Nanobody substitutions against an HPt domain-containing protein

The target was an HPt domain-containing protein, possibly represented by just one domain. Its site was mostly helical, with hydrophobic side chains accompanied by several charged ones.

Target sequence: MEQHYKLIRVRELADNDEEFVATLVGAFLEEVPEDAERLKKAVADKNYFEAYQAAHKMKPTIDLFELGVLDILIEVQDWGKFEKKEMDITNQLHTVLTAVENTVNEMKLDFNL

Starting nanobody: DVQLVESGGGLVNPGGSLRLSCAASGRKVSKIIVGWFRQAPGKEREFVVAIDWQGLTLDAVSLEGRFTISRDNAKNTVYLQINSLRPEDTAVYYCASQKRVSLTISDEASEYDYWGQGTLVTVSS

Co-folded model of the target and the binder:
């Protein structure tokens, strides 16, 4: 069962073409972990602009697949966008990275990868 | 395989408008990323605009919003509406599709592997 992500909106956009849905899940597995690592490194390096760009790129995908952390991802994005030097974003980042990791693991099980 | 055929090019006066069509076959336009590029004489191909499978778009900032992409899934066709035409818009316009299904639209021509033959737009001076 889809605990860490949902495919209902993905299926609607794919007109219930399950082969295309599987293709989009494959694209998630190839692209989103790289985005997450980019975001992690940017936050660790206090590269605010890079963190903004990585989080901004992730937003449509996090929303579409309904990982449930869109609002938290926006907090990380805004930390970078507005250079919130006094804010410790560590917990928010961890929440986003954990959601991505859990989603990746669940997708691999659900699609026998 | 995707086959792409452009149409709608021609001669227009400055300030005019034109709508280009890109008829696709082999794949549904709702399941691919389709972009428009242009090539002026003596220049490299330049990204104009693209639309992905979910309807998100990426526009070249330098073109100031004069270029609008749209899609008609029933006709399996993508359109480029060009407004406020200028002489520097004179170019061959190409429709193209990205190599792989991606969650991100690319503005790099090297990421597109299916190309139409092109349609010429000439803006008189």
């Amino acid at each position: 069962m889809e605990q860490h992500y949902k495919l209902i909106r993905v299926r609607e956009l794919a007109d219930n073409d399950e082969e295309f849905v599987a293709t989009l899940v494959g694209a998630f597995l190839e692209e989103v972990p790289e985005d997450a690592e980019r975001l992690k490194k940017a936050v660790a390096d206090k590269n605010y602009f890079e963190a903004y760009q990585a989080a901004h790129k992730m937003k449509p995908t996090i929303d579409l697949f309904e990982l449930g952390v869109l609002d938290i991802l926006i907090e990380v994005q805004d930390w970078g966008k507005f250079e919130k030097k006094e804010m410790d974003i560590t917990n928010q980042l961890h929440t986003v990275l954990t959601a991505v990791e859990n989603t990746v693991n669940e997708m691999k099980l659900d699609f026998n990868l | 395989d995707v086959q792409l055929v452009e149409s709608g090019g021609g001669l227009v006066n400055p300030g005019g408008s034109l709508r280009l069509s890109c008829a696709a076959s082999g794949r549904k336009v709702s399941k691919i990323i389709v972009g428009w590029f242009r090539q002026a004489p003596g220049k490299e191909r330049e990204f104009v605009v693209a639309i992905d499978w979910q309807g998100l778009t990426l526009d070249a900032v330098s073109l100031e919003g004069r270029f609008t992409i749209s899609r008609d899934n029933a006709k399996n066709t993508v359109y480029l509406q060009i407004n406020s035409l200028r002489p520097e818009d004179t170019a061959v316009y190409y429709c193209a599709s990205q190599k792989r299904v991606s969650l991100t639209i690319s503005d790099e021509a090297s990421e597109y592997d299916y190309w139409g033959q092109g349609t010429l737009v000439t803006v008189s001076s």

All structures and binding effects described here were predicted by computation, not measured in a laboratory. Numbering runs sequentially along each chain rather than by an antibody scheme. Each candidate carried binder substitutions made on the best design so far, called the reference, which at first was the starting nanobody.

1. K31R replaced a CDR1 lysine that lay against target D17 and F20 and formed a salt bridge with D17. For this binder, it was predicted to be about binding-neutral. Arginine kept the bridge and added a hydrogen bond to the target's A14 backbone, without evident benefit.

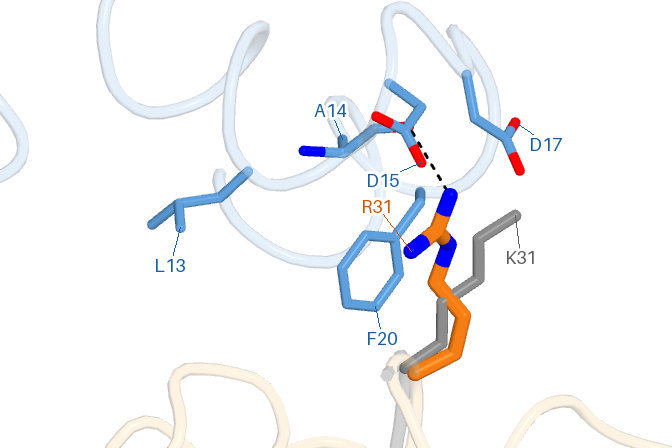
K31R near target A14, D17 and F20, with the old side chain gray, the new one orange and target residues blue. Only one of the repeated predictions is pictured each time, with dashes for its possible hydrogen bonds; only those that persist from model to model count as bonds in the text.

2. W53Y and S102H changed a CDR2 tryptophan touching target L13, F20, L24 and L64, and a CDR3 serine hydrogen-bonded to target E31. The pair disfavored modelled binding. Histidine kept the hydrogen bond, while tyrosine lost L64, which binder Q54 picked up. Neither substitution could be blamed separately.

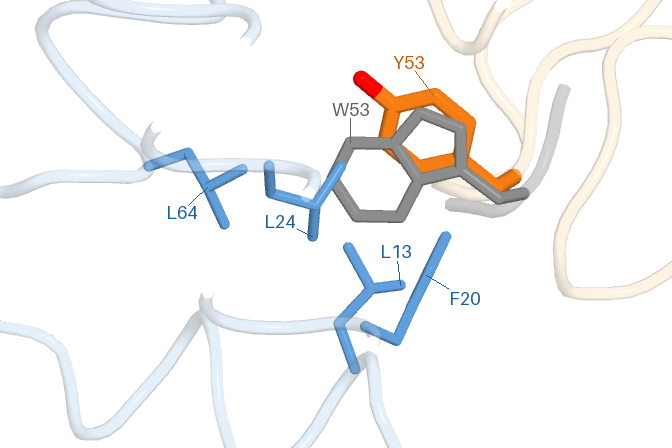
W53Y beside target L13, F20, L24 and L64.

3. V29I enlarged a CDR1 valine that had no stable contact with the target. It left predicted binding essentially unchanged. Isoleucine had none either, so its extra carbon probably went unused.

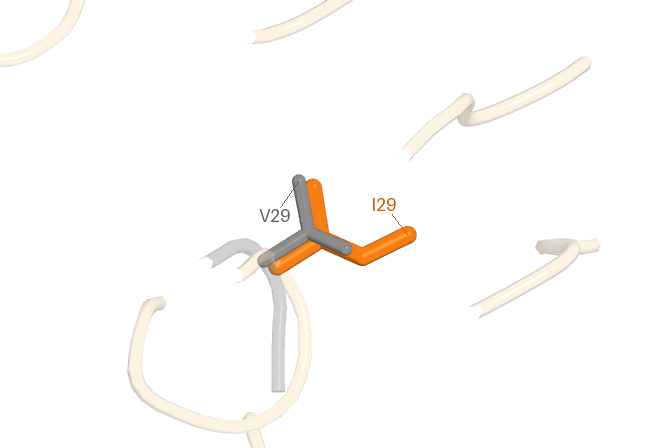
V29I, with no target residue close enough to draw.

4. S30T added a methyl group to a CDR1 serine that grazed target F20. Against the reference, the candidate was computed to be roughly equivalent. Threonine remained just as peripheral.

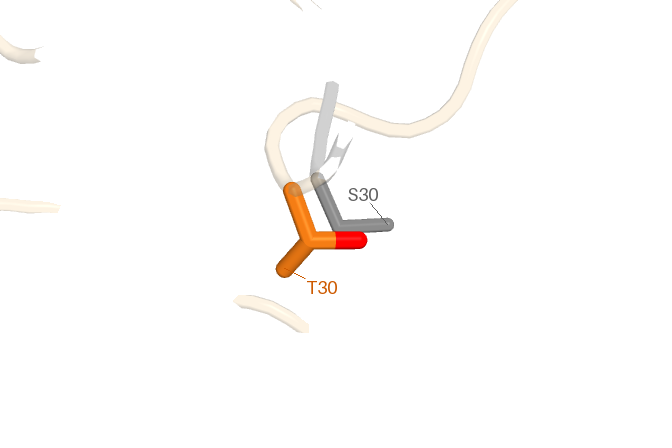
S30T, with no target residue within drawing range.

5. K31M and L56F replaced the lysine paired with target D17 and a CDR2 leucine that brushed target P60. Together they were predicted to hinder binding. Phenylalanine settled against P60, and methionine touched target D17 and F20 but could form no salt bridge. The lost charge may have outweighed the added packing.

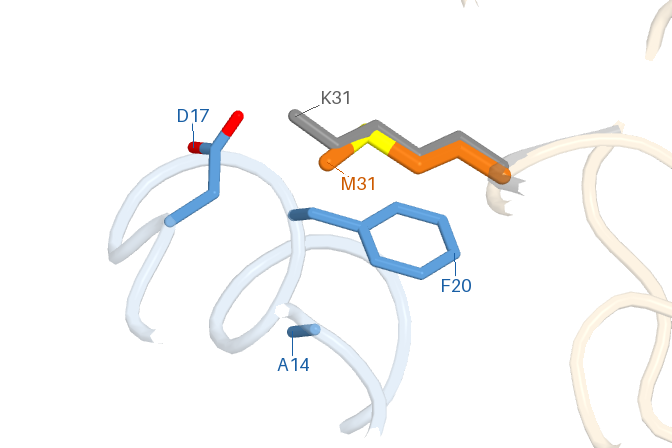
K31M near target A14, D17 and F20.

6. V101S replaced a CDR3 valine resting on target F20 and T23. This substitution strongly disfavored predicted binding. No reliable binding arrangement emerged, so new contacts could not be assigned. A small, polar serine presumably could not cover the surface that valine had shielded from water.

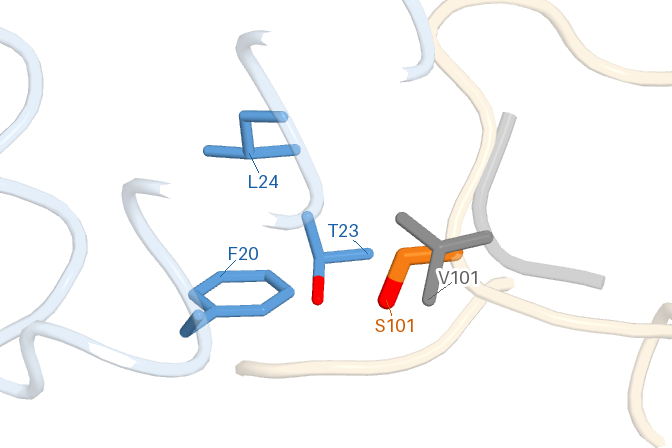
V101S with target F20, T23 and L24.

7. R100K and L103V altered two CDR3 residues. The arginine formed a salt bridge with target E30, while the leucine contacted target A27, F28, E31 and T61 and hydrogen-bonded to E31 through its backbone. The pair weakened predicted binding. The binder could not be placed confidently. Since lysine preserved the charge, valine's shorter reach was a plausible but unproven cause.

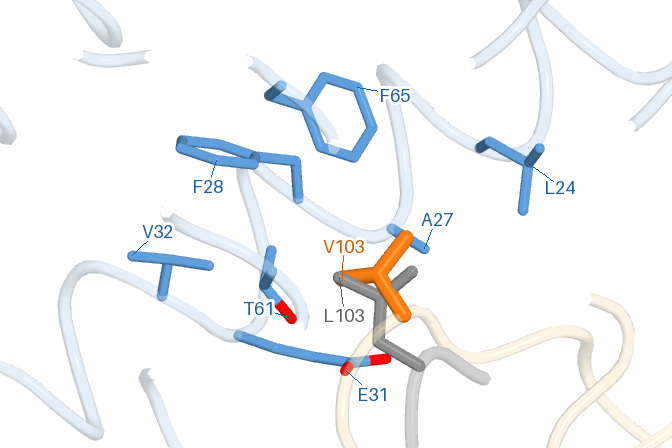
L103V among target residues including A27, F28, E31 and T61.

8. V101Q put a longer, polar side chain where valine met target F20 and T23. The computed outcome was worse than the reference. Glutamine kept both contacts and reached target L24. Taken with serine, this suggested that the patch preferred a nonpolar partner, since burying an amide costs hydrogen bonds to water.

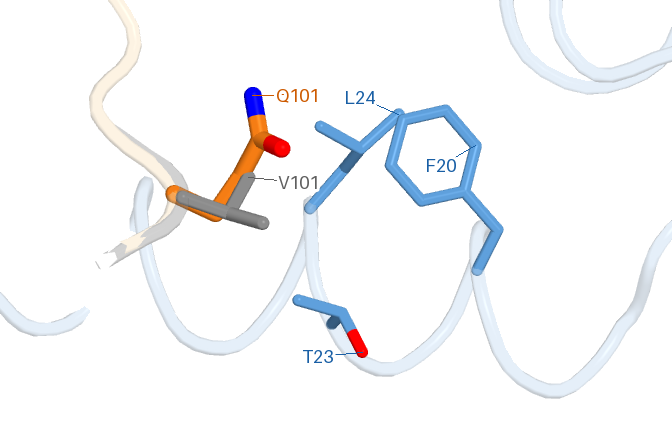
V101Q beside target F20, T23 and L24.

9. Q54E and L56M changed two CDR2 residues in marginal contact, the glutamine with target L13 and L64 and the leucine with target P60. For this binder, they were expected to hinder binding. The pose shifted: methionine met target H56, K59 and P60, and glutamate met P60 and the like-charged D63. Binder K31 left target D17 and F20 for E12, L13 and D15. Repulsion between the acids may have contributed.

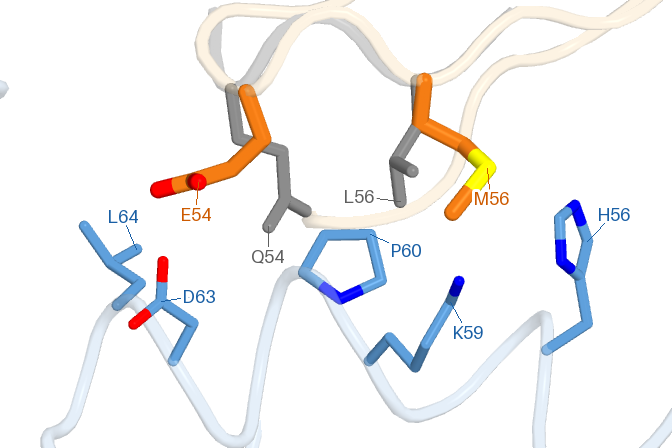
Q54E and L56M near target H56, K59, P60 and D63, with the old binder laid onto the new pose.

10. W53L shrank the CDR2 tryptophan that spanned target L13, F20, L24 and L64. It favored modelled binding, and this candidate became the reference. Leucine kept only L13 and F20, but binder Q54 now hydrogen-bonded to the target's P60 backbone and lay against L64. Binder L103 exchanged packing with target E31 and T61 for F65. The smaller side chain perhaps let the loops seat more comfortably.

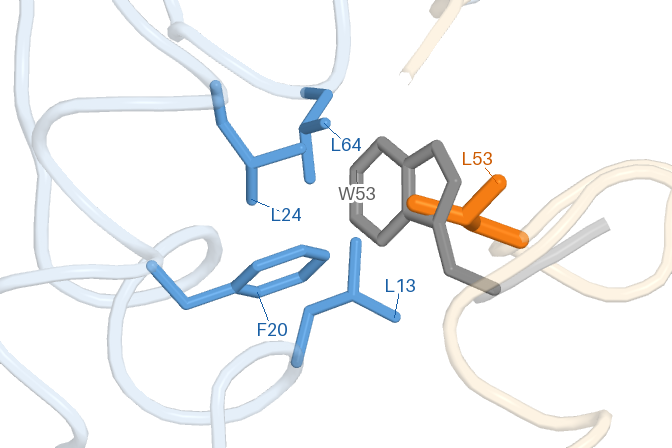
W53L beside target L13, F20, L24 and L64.

11. K31R and R100K came next. In the new reference, binder K31 paired with target D17 and touched F20, while binder R100 had no persistent contact. The pair greatly strengthened predicted binding, and both were carried forward. R31 kept the salt bridge, rested on target D17 and F20 and hydrogen-bonded to the A14 backbone, while K100 formed a salt bridge with target E30. Anchoring two loops at separate acids probably helped. K31R alone had been neutral in the starting nanobody, but that different background left the credit unresolved.

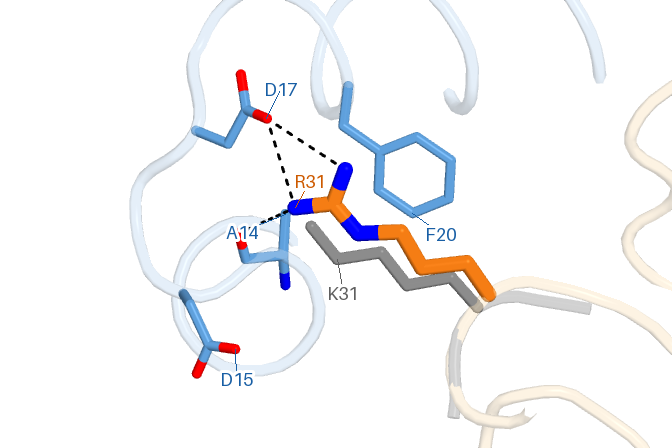
K31R near target A14, D15, D17 and F20.

12. R31F and Q54R replaced the arginine engaging target A14, D17 and F20 and the glutamine engaging target P60 and L64. The candidate was predicted to be worse than the reference. Phenylalanine touched A14 and F20, and the new arginine touched P60, but the D17 bridge and both hydrogen bonds to the target backbone disappeared. A new bridge from binder K28 to target D15 apparently did not compensate.

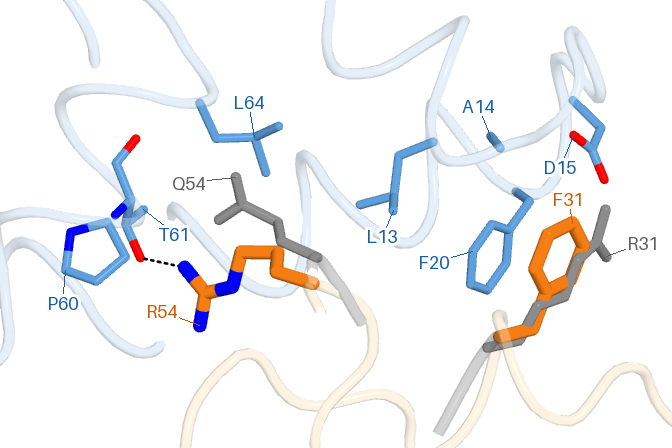
R31F and Q54R with target residues including A14, F20, P60 and L64.

13. Q54F alone replaced the glutamine that hydrogen-bonded to the target's P60 backbone and leaned on L64. For this binder, it hindered predicted binding. Phenylalanine touched both residues but lost the hydrogen bond. Binder L53 also lost target L13 and F20, and binder L103 lost target F28, suggesting that the ring disturbed the wider fit.

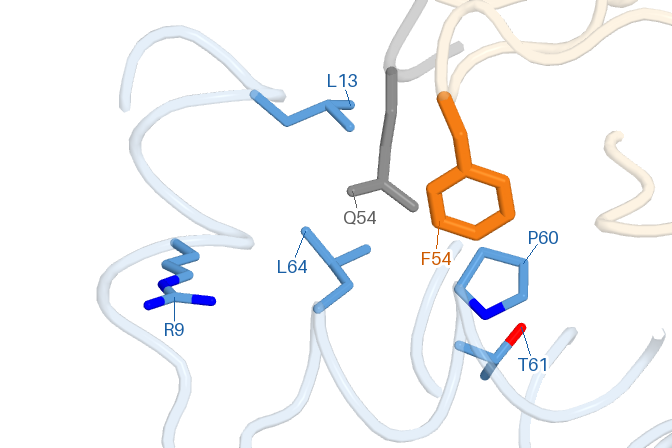
Q54F near target R9, L13, P60, T61 and L64.

14. V34T introduced a hydroxyl at a CDR1 position lacking any lasting target contact. Its modelled influence on binding was about neutral. Threonine also made no lasting contact, and its similar shape probably disturbed little.

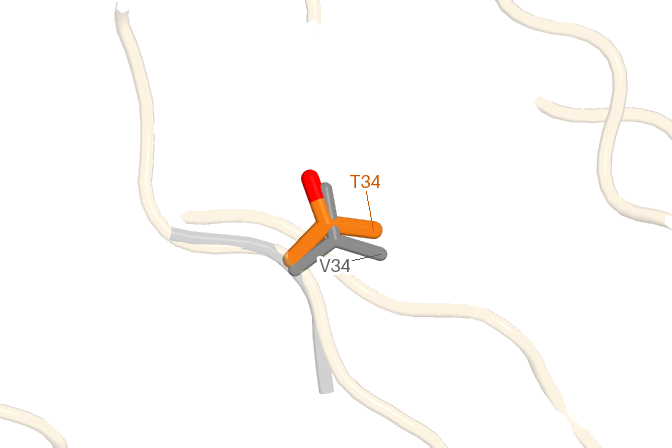
V34T, with no target residue near enough to show.

15. S102R replaced a CDR3 serine that by now only skimmed target E31. It strengthened predicted binding and entered the reference. Arginine lay against E31 and formed a salt bridge with it, an attraction that seemingly outweighed the nearby positive charge of target K57.

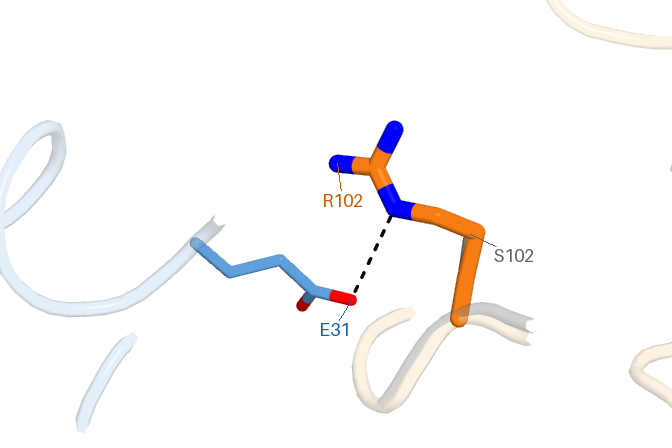
S102R beside target E31.

16. T104K replaced a CDR3 threonine that hydrogen-bonded to target E31 and K57 and rested against K57. Computed binding was about equivalent to the reference, so threonine stayed. Lysine retained the backbone hydrogen bond to E31 and the K57 packing, but traded the side-chain hydrogen bonds for a salt bridge with target D35. Gain and loss plausibly cancelled.

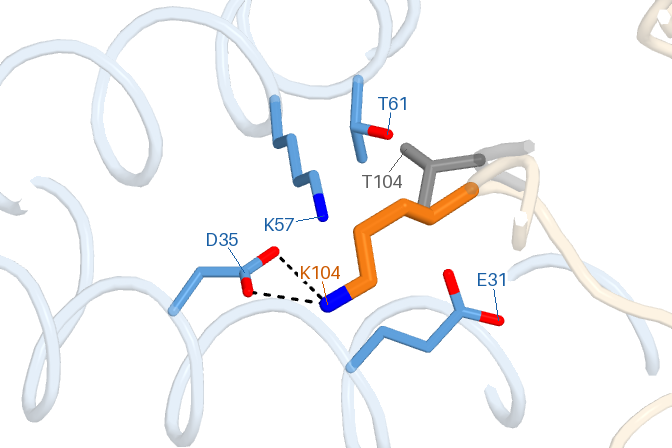
T104K near target E31, D35, K57 and T61.

17. L53F and V101D changed the leucine on target L13 and F20 and the valine on target F20 and T23. Together they were predicted to hinder binding severely. Phenylalanine kept its position's contacts and added target L24, whereas aspartate left the valine's patch and merely grazed target A27 and E30. Binder Q54 lost its hydrogen bond and binder K100 its salt bridge. Aspartate was the likelier cause, given the other polar substitutions at 101, although it was not tested alone.

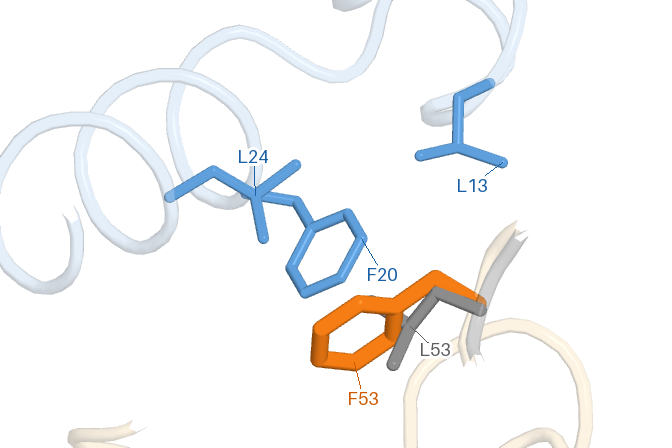
L53F beside target L13, F20 and L24.

The best design overall was candidate 15, which carried K31R, W53L, R100K and S102R. It was predicted to bind far better than the starting nanobody, with a confidently modelled interface.

Final nanobody: DVQLVESGGGLVNPGGSLRLSCAASGRKVSRIIVGWFRQAPGKEREFVVAIDLQGLTLDAVSLEGRFTISRDNAKNTVYLQINSLRPEDTAVYYCASQKKVRLTISDEASEYDYWGQGTLVTVSS

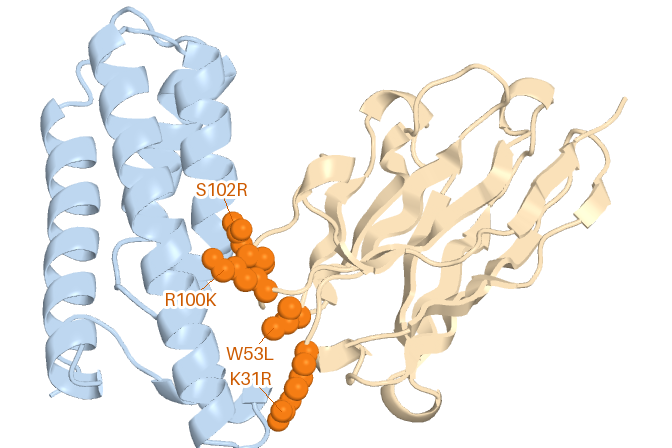
The final complex, with the target pale blue, the binder pale orange and side chains differing from the start as orange spheres.

Against this target, the predictions favored aliphatic side chains on the hydrophobic surface: binder L53 on target L13 and F20, binder V101 on target F20 and T23, and binder L103 on target A27, F28 and F65. They also favored positive charges facing the acids, with binder R31, K100 and R102 meeting target D17, E30 and E31 respectively, although the first two showed their benefit only as a pair. Binder Q54 supplied a hydrogen bond to the target's P60 backbone, and binder position 104 accepted either threonine or lysine.

The predictions argued most clearly against polar residues at binder position 101 and phenylalanine at 54. On the weaker evidence of paired substitutions, they also discouraged removing the positive charge at 31, placing either charge at 54, or shortening the leucine at 103.